A nanobody against a loop-rich site on a Microbacteriaceae DNA-binding protein

A surface made mostly of loops is awkward to recognize. On this DNA-binding protein from Microbacteriaceae, the site mixes proline and tryptophan rings with acidic side chains and exposed backbone, so a binder must cover nonpolar groups without stranding polar ones. The structures and binding changes described here are computed for each variant, not measured.

Target sequence: MPEPVDFGAEVAAVVRAIPPAHVMTYGDVAAVLGSRASRAVGKVMAHEGSDLPWWRVVRSGGLPPVHHEARALEQYRVEGTPLRWSRDGASWRLDMRRARWSPSGDGWTDDGPPDEPDEPDGLGG

Starting nanobody: EVQLVESGGGLVQTGDSLRLSCAASGSIGIISLMAWFRQAPGKQRELVARVSDAGIPYYADFAKVRFTISRDTAKQTVYLQMSSLRPEDTAVYYCAVKIRGRSYWGQGTQVTVSS

Predicted starting complex, target first:
Amino acid sequence: MPEPVDFGAEVAAVVRAIPPAHVMTYGDVAAVLGSRASRAVGKVMAHEGSDLPWWRVVRSGGLPPVHHEARALEQYRVEGTPLRWSRDGASWRLDMRRARWSPSGDGWTDDGPPDEPDEPDGLGG
Amino acid sequence: EVQLVESGGGLVQTGDSLRLSCAASGSIGIISLMAWFRQAPGKQRELVARVSDAGIPYYADFAKVRFTISRDTAKQTVYLQMSSLRPEDTAVYYCAVKIRGRSYWGQGTQVTVSS
Repeated sequence: MPEPVDFGAEVAAVVRAIPPAHVMTYGDVAAVLGSRASRAVGKVMAHEGSDLPWWRVVRSGGLPPVHHEARALEQYRVEGTPLRWSRDGASWRLDMRRARWSPSGDGWTDDGPPDEPDEPDGLGG
Repeated sequence: EVQLVESGGGLVQTGDSLRLSCAASGSIGIISLMAWFRQAPGKQRELVARVSDAGIPYYADFAKVRFTISRDTAKQTVYLQMSSLRPEDTAVYYCAVKIRGRSYWGQGTQVTVSS
């Protein structure tokens, strides 16, 4: 008998499929699963994050996971994930135009799904 | 410097199969995506298929049934198995890879399908 698929397992499957040098927002992950509960995705990541490429799931506007910014940056450097630095070089965020992943996209278009962040300087600085 | 070498193109007849290969060399870092694109005369270049470093494929609608993409990570090589070829599959086929968010392209291999 097939067992019911739980939300945590579905989140993990989406996250494991994100290629290196690419990211999704918590909302992107939720949307792929037909859910609007990006907060529930965050809870799964908090409980299962050590076994997943957690740095590839980011906040709106390309901000890295809270409390793990330095560790995430190390991973972005290893993978070559595109970043965008502030003009003075004091802060950074993911370059969502280049790094944003969609499981159904071709991965090569400059016009991939547009990043529509809220205020861009929330936690980047 | 990243170099991509495509092979396996040629002239075939409708209904034939053909396997394209593309080997990447000189790469620095993780090849996150490998892909095949094609461009027919007078048309824009279009994705045929891509495959991630984890081996997860994605296909354009026209390719879903008849084509299979795969990669050999040890050889840094991507393949496109094309079956049931049709004259409309005639195009130059390009290998492409993504490394550190940048795209690199091969010079292309011609596939011609005669009726």

Both chains are numbered sequentially, without an antibody numbering scheme. Initially, the binder's CDR1 lies against target Pro19 and Pro20, while framework and CDR residues surround target Trp108. Each mutant is compared with the reference, the best design so far.

With p.Asp53Trp in CDR2, the modelled interaction gets weaker. The binder's aspartate rests against target Pro20, whereas the mutant has no reliable docked position. Tryptophan can stack on proline, but this position may not suit so large a ring.

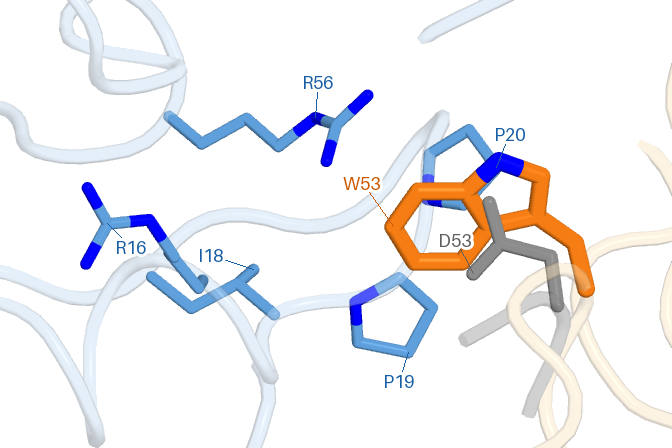
The p.Asp53Trp substitution near target Pro19 and Pro20, with the old side chain gray, the new one orange and target residues blue. Throughout, dashed lines are the polar contacts of just the one model drawn; the description keeps to bonds found in a majority of the models.

The CDR2 substitution p.Ile56Ser is computed to be unfavorable. Isoleucine meets the methyl group of target Ala17, and with serine the complex cannot be placed confidently. A short polar side chain presumably gives up this nonpolar contact.

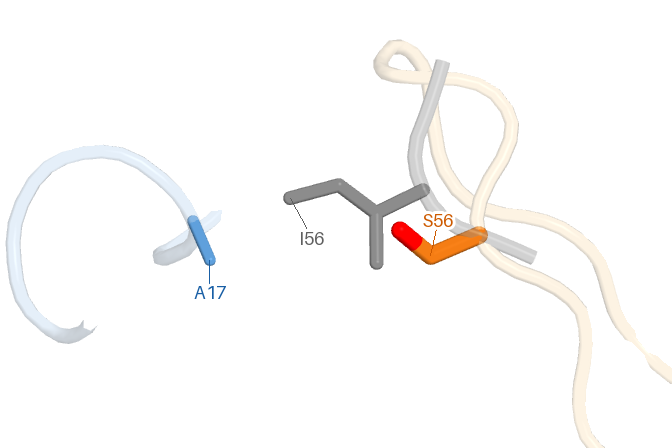
The p.Ile56Ser substitution beside target Ala17.

Combining p.Ile30Asn and p.Ser32Thr in CDR1 with p.Ser103Arg in CDR3 gives a poorer predicted binder. In the reference, Ile30 touches target Pro20 and Glu79, Ser32 touches Pro20, and Ser103 hydrogen-bonds to target Trp108. The mutant's arrangement is uncertain, and no single substitution can be blamed.

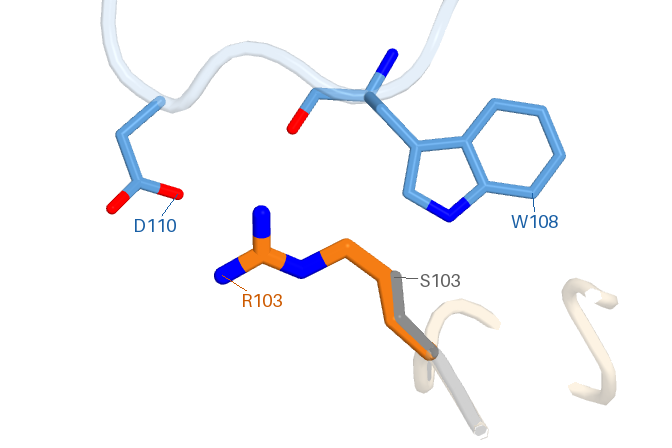
The p.Ser103Arg substitution near target Trp108 and Asp110, overlaid on the reference pose.

In CDR2, p.Ser52Thr is predicted to be advantageous. Serine only grazes target Pro19, while threonine sits against both Pro19 and Trp101, suggesting that its extra methyl group fills a gap. Binder Leu33 also reaches target Gly107, although binder Arg50 loses its hydrogen bond to the target's Asp106 backbone. This mutant becomes the reference.

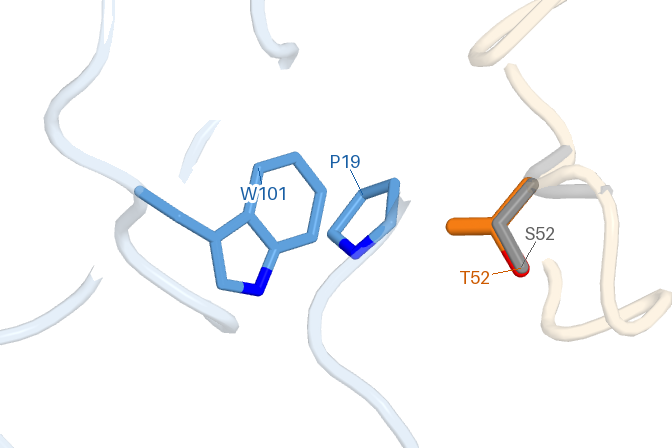
The p.Ser52Thr substitution beside target Pro19 and Trp101.

The CDR3 substitution p.Arg100Pro is predicted to be severely damaging. Arginine lies against target Gly80, and no dependable complex emerges with proline. Because proline restricts the backbone and lacks an amide hydrogen, it may distort the loop as well as remove that contact.

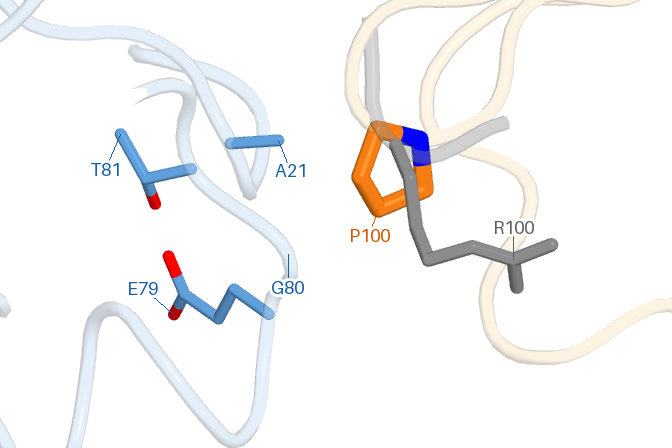
The p.Arg100Pro substitution near target Glu79 and Gly80, overlaid on the reference pose.

With p.Ala96Leu, at the base of CDR3, the modelled interaction gets much weaker. Alanine sits directly against target Trp108, and the leucine mutant has no well-defined placement. The larger side chain probably claims space that the indole ring needs.

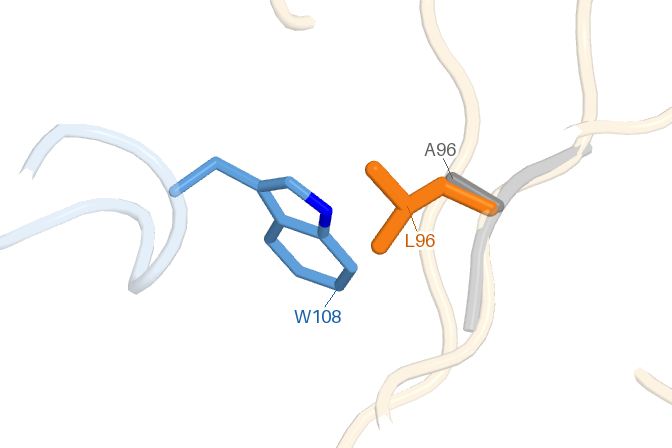
The p.Ala96Leu substitution beside target Trp108, overlaid on the reference pose.

The CDR2 substitution p.Ile56Leu is predicted to be tolerated, with essentially no change. Leucine touches target Ala17 just as isoleucine does. Taken with the serine result, this suggests that nonpolar bulk matters more here than branching. The reference keeps isoleucine.

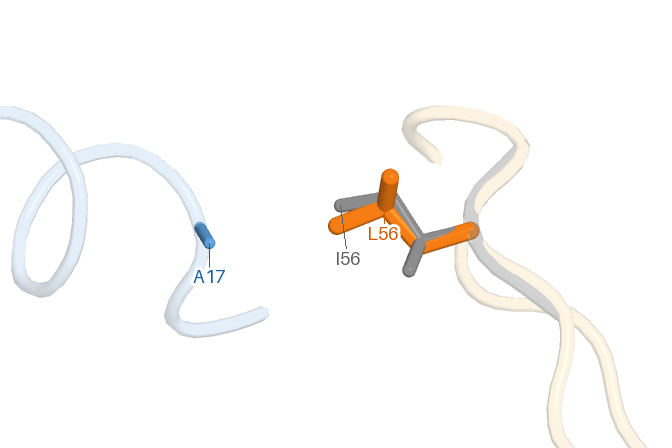
The p.Ile56Leu substitution beside target Ala17, with the reference overlaid on the mutant's pose.

Introducing p.Asp53Phe in CDR2 yields a poorer predicted binder. Phenylalanine retains the contact with target Pro20 but gains no new partner, and binder Tyr58 no longer rests on target Ser104. As with tryptophan, an aromatic ring seems a poor exchange for the small, charged aspartate.

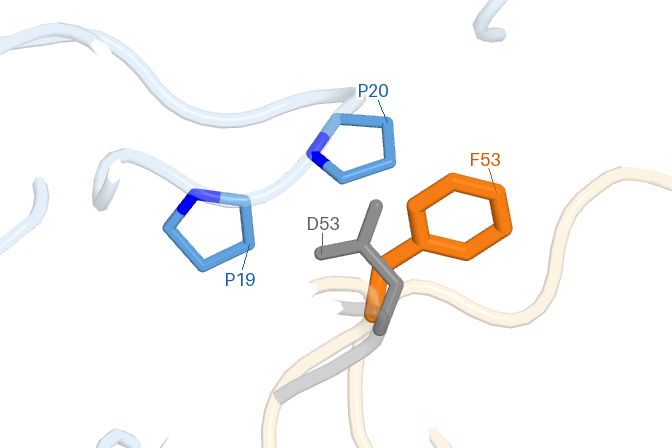
The p.Asp53Phe substitution near target Pro19 and Pro20.

The substitution p.Tyr58Trp, also in CDR2, is computed to be favorable. Tyrosine contacts target Ser104 and Asp106 and hydrogen-bonds to the Ser104 backbone. Tryptophan gives up that bond and lies over Gly105 and Asp106, where a broad ring may suit the exposed backbone. Binder Leu33 trades target Gly107 for His22, and backbone hydrogen bonds move: binder Arg50 switches from target Pro103 to Asp106, and binder Lys98 from target Gly107 to Thr109. Trp58 is carried forward.

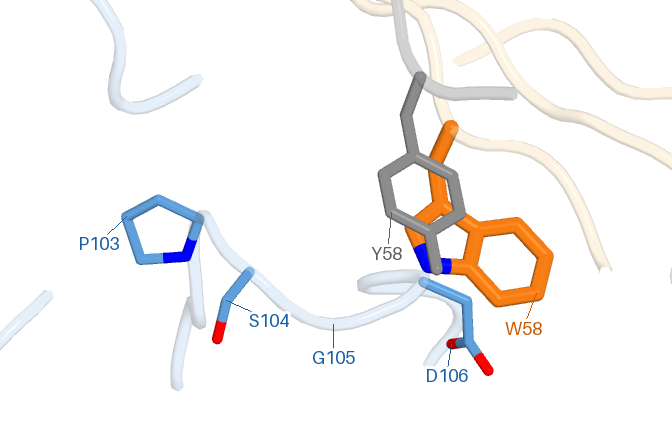
The p.Tyr58Trp substitution beside the target loop from Pro103 to Asp106.

In CDR3, p.Ser103Leu is predicted to be very harmful. The reference serine hydrogen-bonds to target Trp108 and Asp111, and its backbone also bonds to Asp111. Leucine merely touches Trp108. Binder Leu33 also loses target Pro19 and His22, and binder Lys98 loses target Thr109, so removing the hydroxyl may loosen more than one spot.

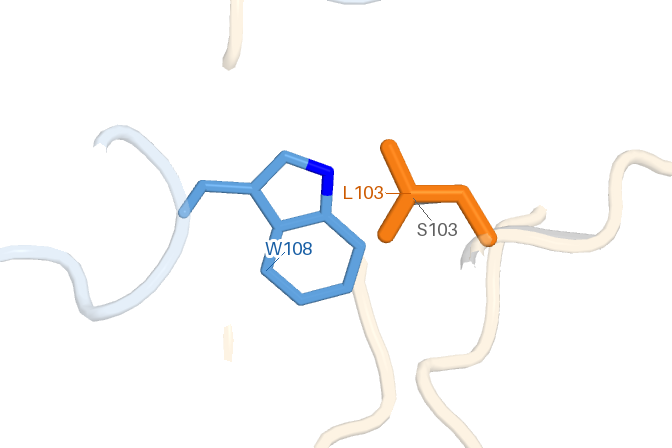
The p.Ser103Leu substitution beside target Trp108, with the reference overlaid on the mutant's pose.

With p.Ser103Val at the same position, the modelled interaction gets weaker, though less drastically. Valine likewise replaces serine's hydrogen bonds with simple contact against target Trp108. Binder Leu33 loses target Pro19, and binder Lys98 returns from target Thr109 to Gly107. Smaller size may limit the cost, but valine still offers no polar group.

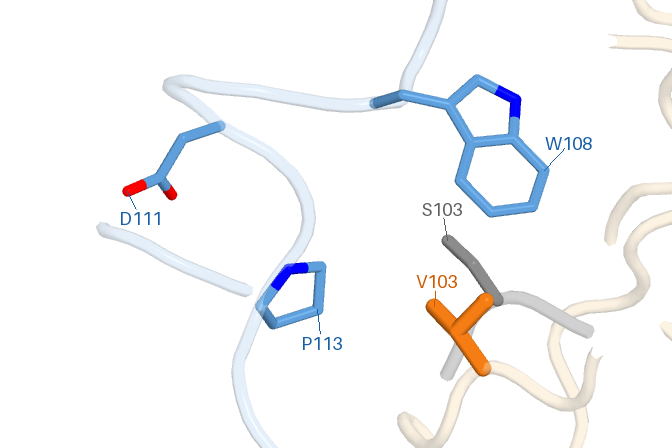
The p.Ser103Val substitution near target Trp108 and Asp111.

The CDR1 substitution p.Leu33Glu produces a better predicted binder. Leucine touches target Pro19, His22, Trp101 and Trp108. Glutamate keeps all but His22 and adds a hydrogen bond to Trp101, plausibly pairing its carboxylate with the indole NH while its methylene groups preserve the packing.

The binder also shifts, so the gain may be shared. Its Arg45 forms a salt bridge with target Asp110, its Ser32 exchanges packing on target Pro20 for a hydrogen bond to that backbone, and its Arg50 bonds to target Pro103 instead of Gly105. Binder Leu47 leaves target Asp106. This mutant is the new reference.

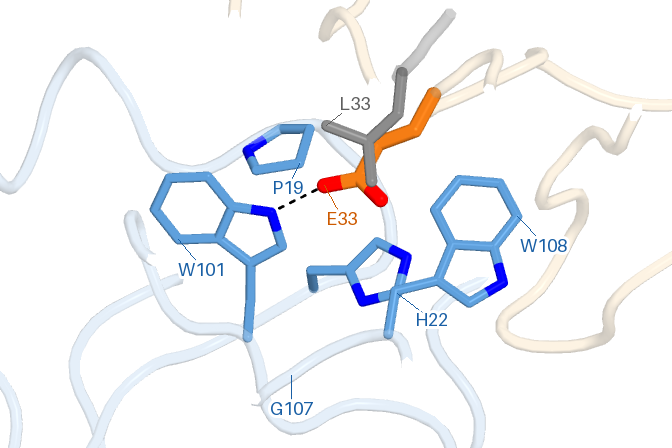
The p.Leu33Glu substitution among target Pro19, His22, Trp101 and Trp108.

Together, p.Ser32Ala and p.Ala35Glu in CDR1 and p.Trp58Arg in CDR2 are computed to be strongly unfavorable. They remove the hydroxyl near target Pro20, put a charge where alanine meets target Trp108, and replace the ring covering target Ser104 and Gly105. Any of these could explain why the complex is no longer clearly defined.

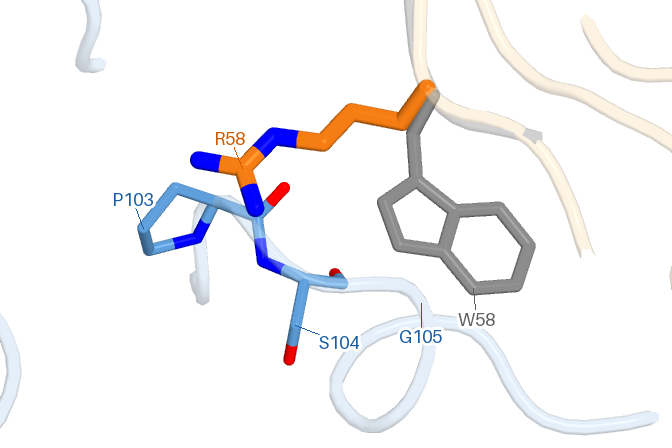
The p.Trp58Arg substitution near target Pro103, Ser104 and Gly105, overlaid on the reference pose.

A mutant carrying p.Ser32Tyr, p.Ile56Leu and p.Lys98Arg, one in each CDR, is a far poorer predicted binder. The original residues meet target Pro19 and Pro20, Ala17, and Trp108, respectively, and the mutant's placement is unreliable. Leu56 was harmless alone in an earlier background, so suspicion falls on the bulkier Tyr32 or Arg98 of the binder.

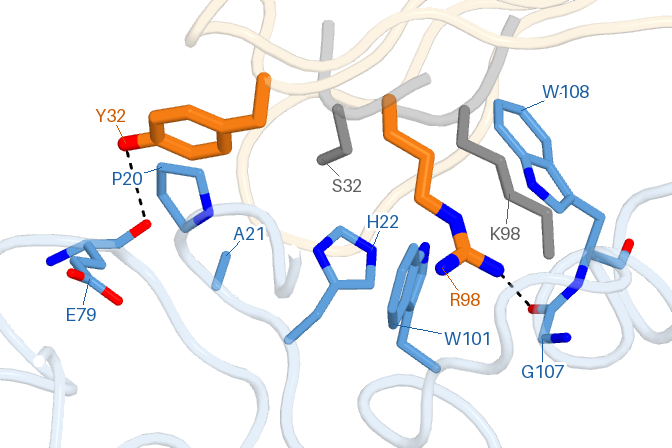
The p.Lys98Arg and p.Ser32Tyr substitutions, with target residues including Pro20, His22 and Trp108.

The combination of p.Glu33Ser, p.Asp53Tyr and p.Ser103Ile, again spanning the CDRs, is predicted to be highly damaging. It removes the carboxylate bonded to target Trp101, introduces a ring beside target Pro19 and Pro20, and deletes the hydroxyl serving target Trp108 and Asp111. No trustworthy pose results. Each change runs against earlier trends, but their contributions cannot be separated.

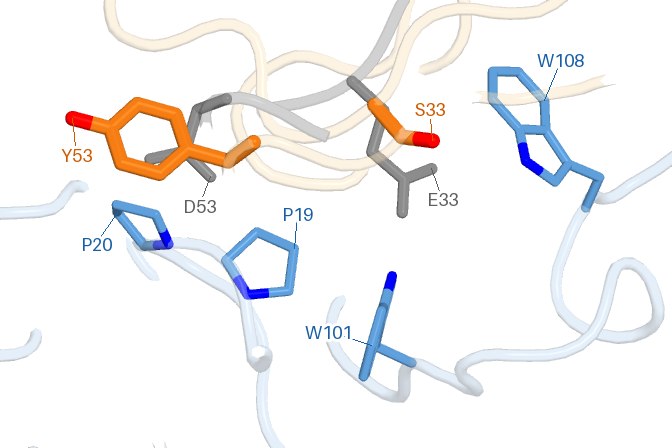
The p.Glu33Ser and p.Asp53Tyr substitutions near target Pro19, Pro20, Trp101 and Trp108.

With p.Arg50Lys and p.Trp58Phe in CDR2 and p.Ser103Thr in CDR3, the modelled interaction gets stronger. Where arginine bonded to the target's Pro103 backbone, lysine bonds to the Ser102 and Ser104 backbone, resting on Pro103 and still touching Trp108. Phe58 contacts target Trp101 and Pro103 instead of Ser104 and Gly105. Binder Thr103 exchanges serine's hydrogen bond to target Trp108 for packing, bonds to the Thr109 backbone and reaches Asp111 through its own backbone.

Elsewhere, binder Lys98, Arg102 and Trp105 gain contacts with target Gly107, Asp111 and Trp108, respectively. Threonine resembles valine in shape but keeps a hydroxyl, which may matter, although no substitution can be credited alone. All three are retained.

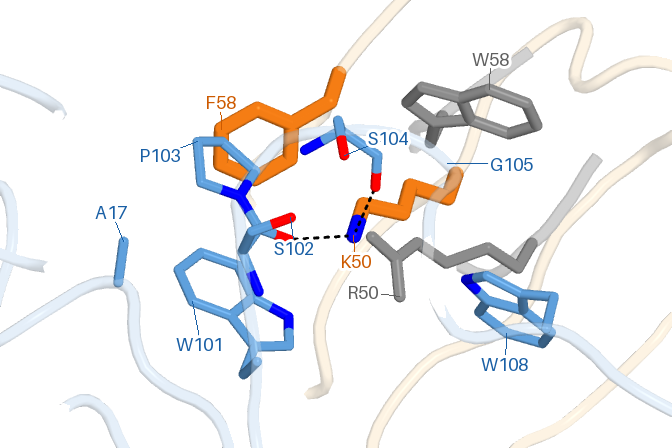
The p.Arg50Lys and p.Trp58Phe substitutions near target Trp101, Pro103, Ser104 and Trp108.

This last mutant is the best design overall, with a confidently modelled interface and far better predicted binding than the start. It carries p.Leu33Glu, p.Arg50Lys, p.Ser52Thr, p.Tyr58Phe and p.Ser103Thr.

Final nanobody: EVQLVESGGGLVQTGDSLRLSCAASGSIGIISEMAWFRQAPGKQRELVAKVTDAGIPFYADFAKVRFTISRDTAKQTVYLQMSSLRPEDTAVYYCAVKIRGRTYWGQGTQVTVSS

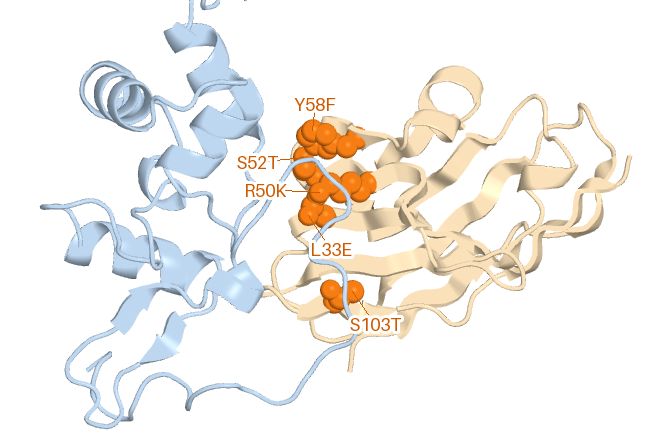
The final complex, with the target pale blue, the binder pale orange and side chains that differ from the start as orange spheres.

The predictions favor a binder that encloses target Trp108 and supplies hydrogen bonds around it. Binder Ala35, Phe37, Ala96, Lys98 and Trp105 line that enclosure, with position 96 best left small. Binder position 33 suits a glutamate that bonds to target Trp101, and position 103 a small side chain with a hydroxyl. Lysine at 50 and an aromatic ring at 58 engage the target loop that follows Trp101, while isoleucine or leucine at 56 covers target Ala17. Threonine is preferred at 52, although it is not among the final model's main contacts.

The same predictions argue against aromatic rings at binder position 53, serine at 56, leucine at 96, proline at 100 and purely aliphatic side chains at 103. On this site, added nonpolar bulk appears useful only where there is room for it and the neighboring polar groups keep suitable partners.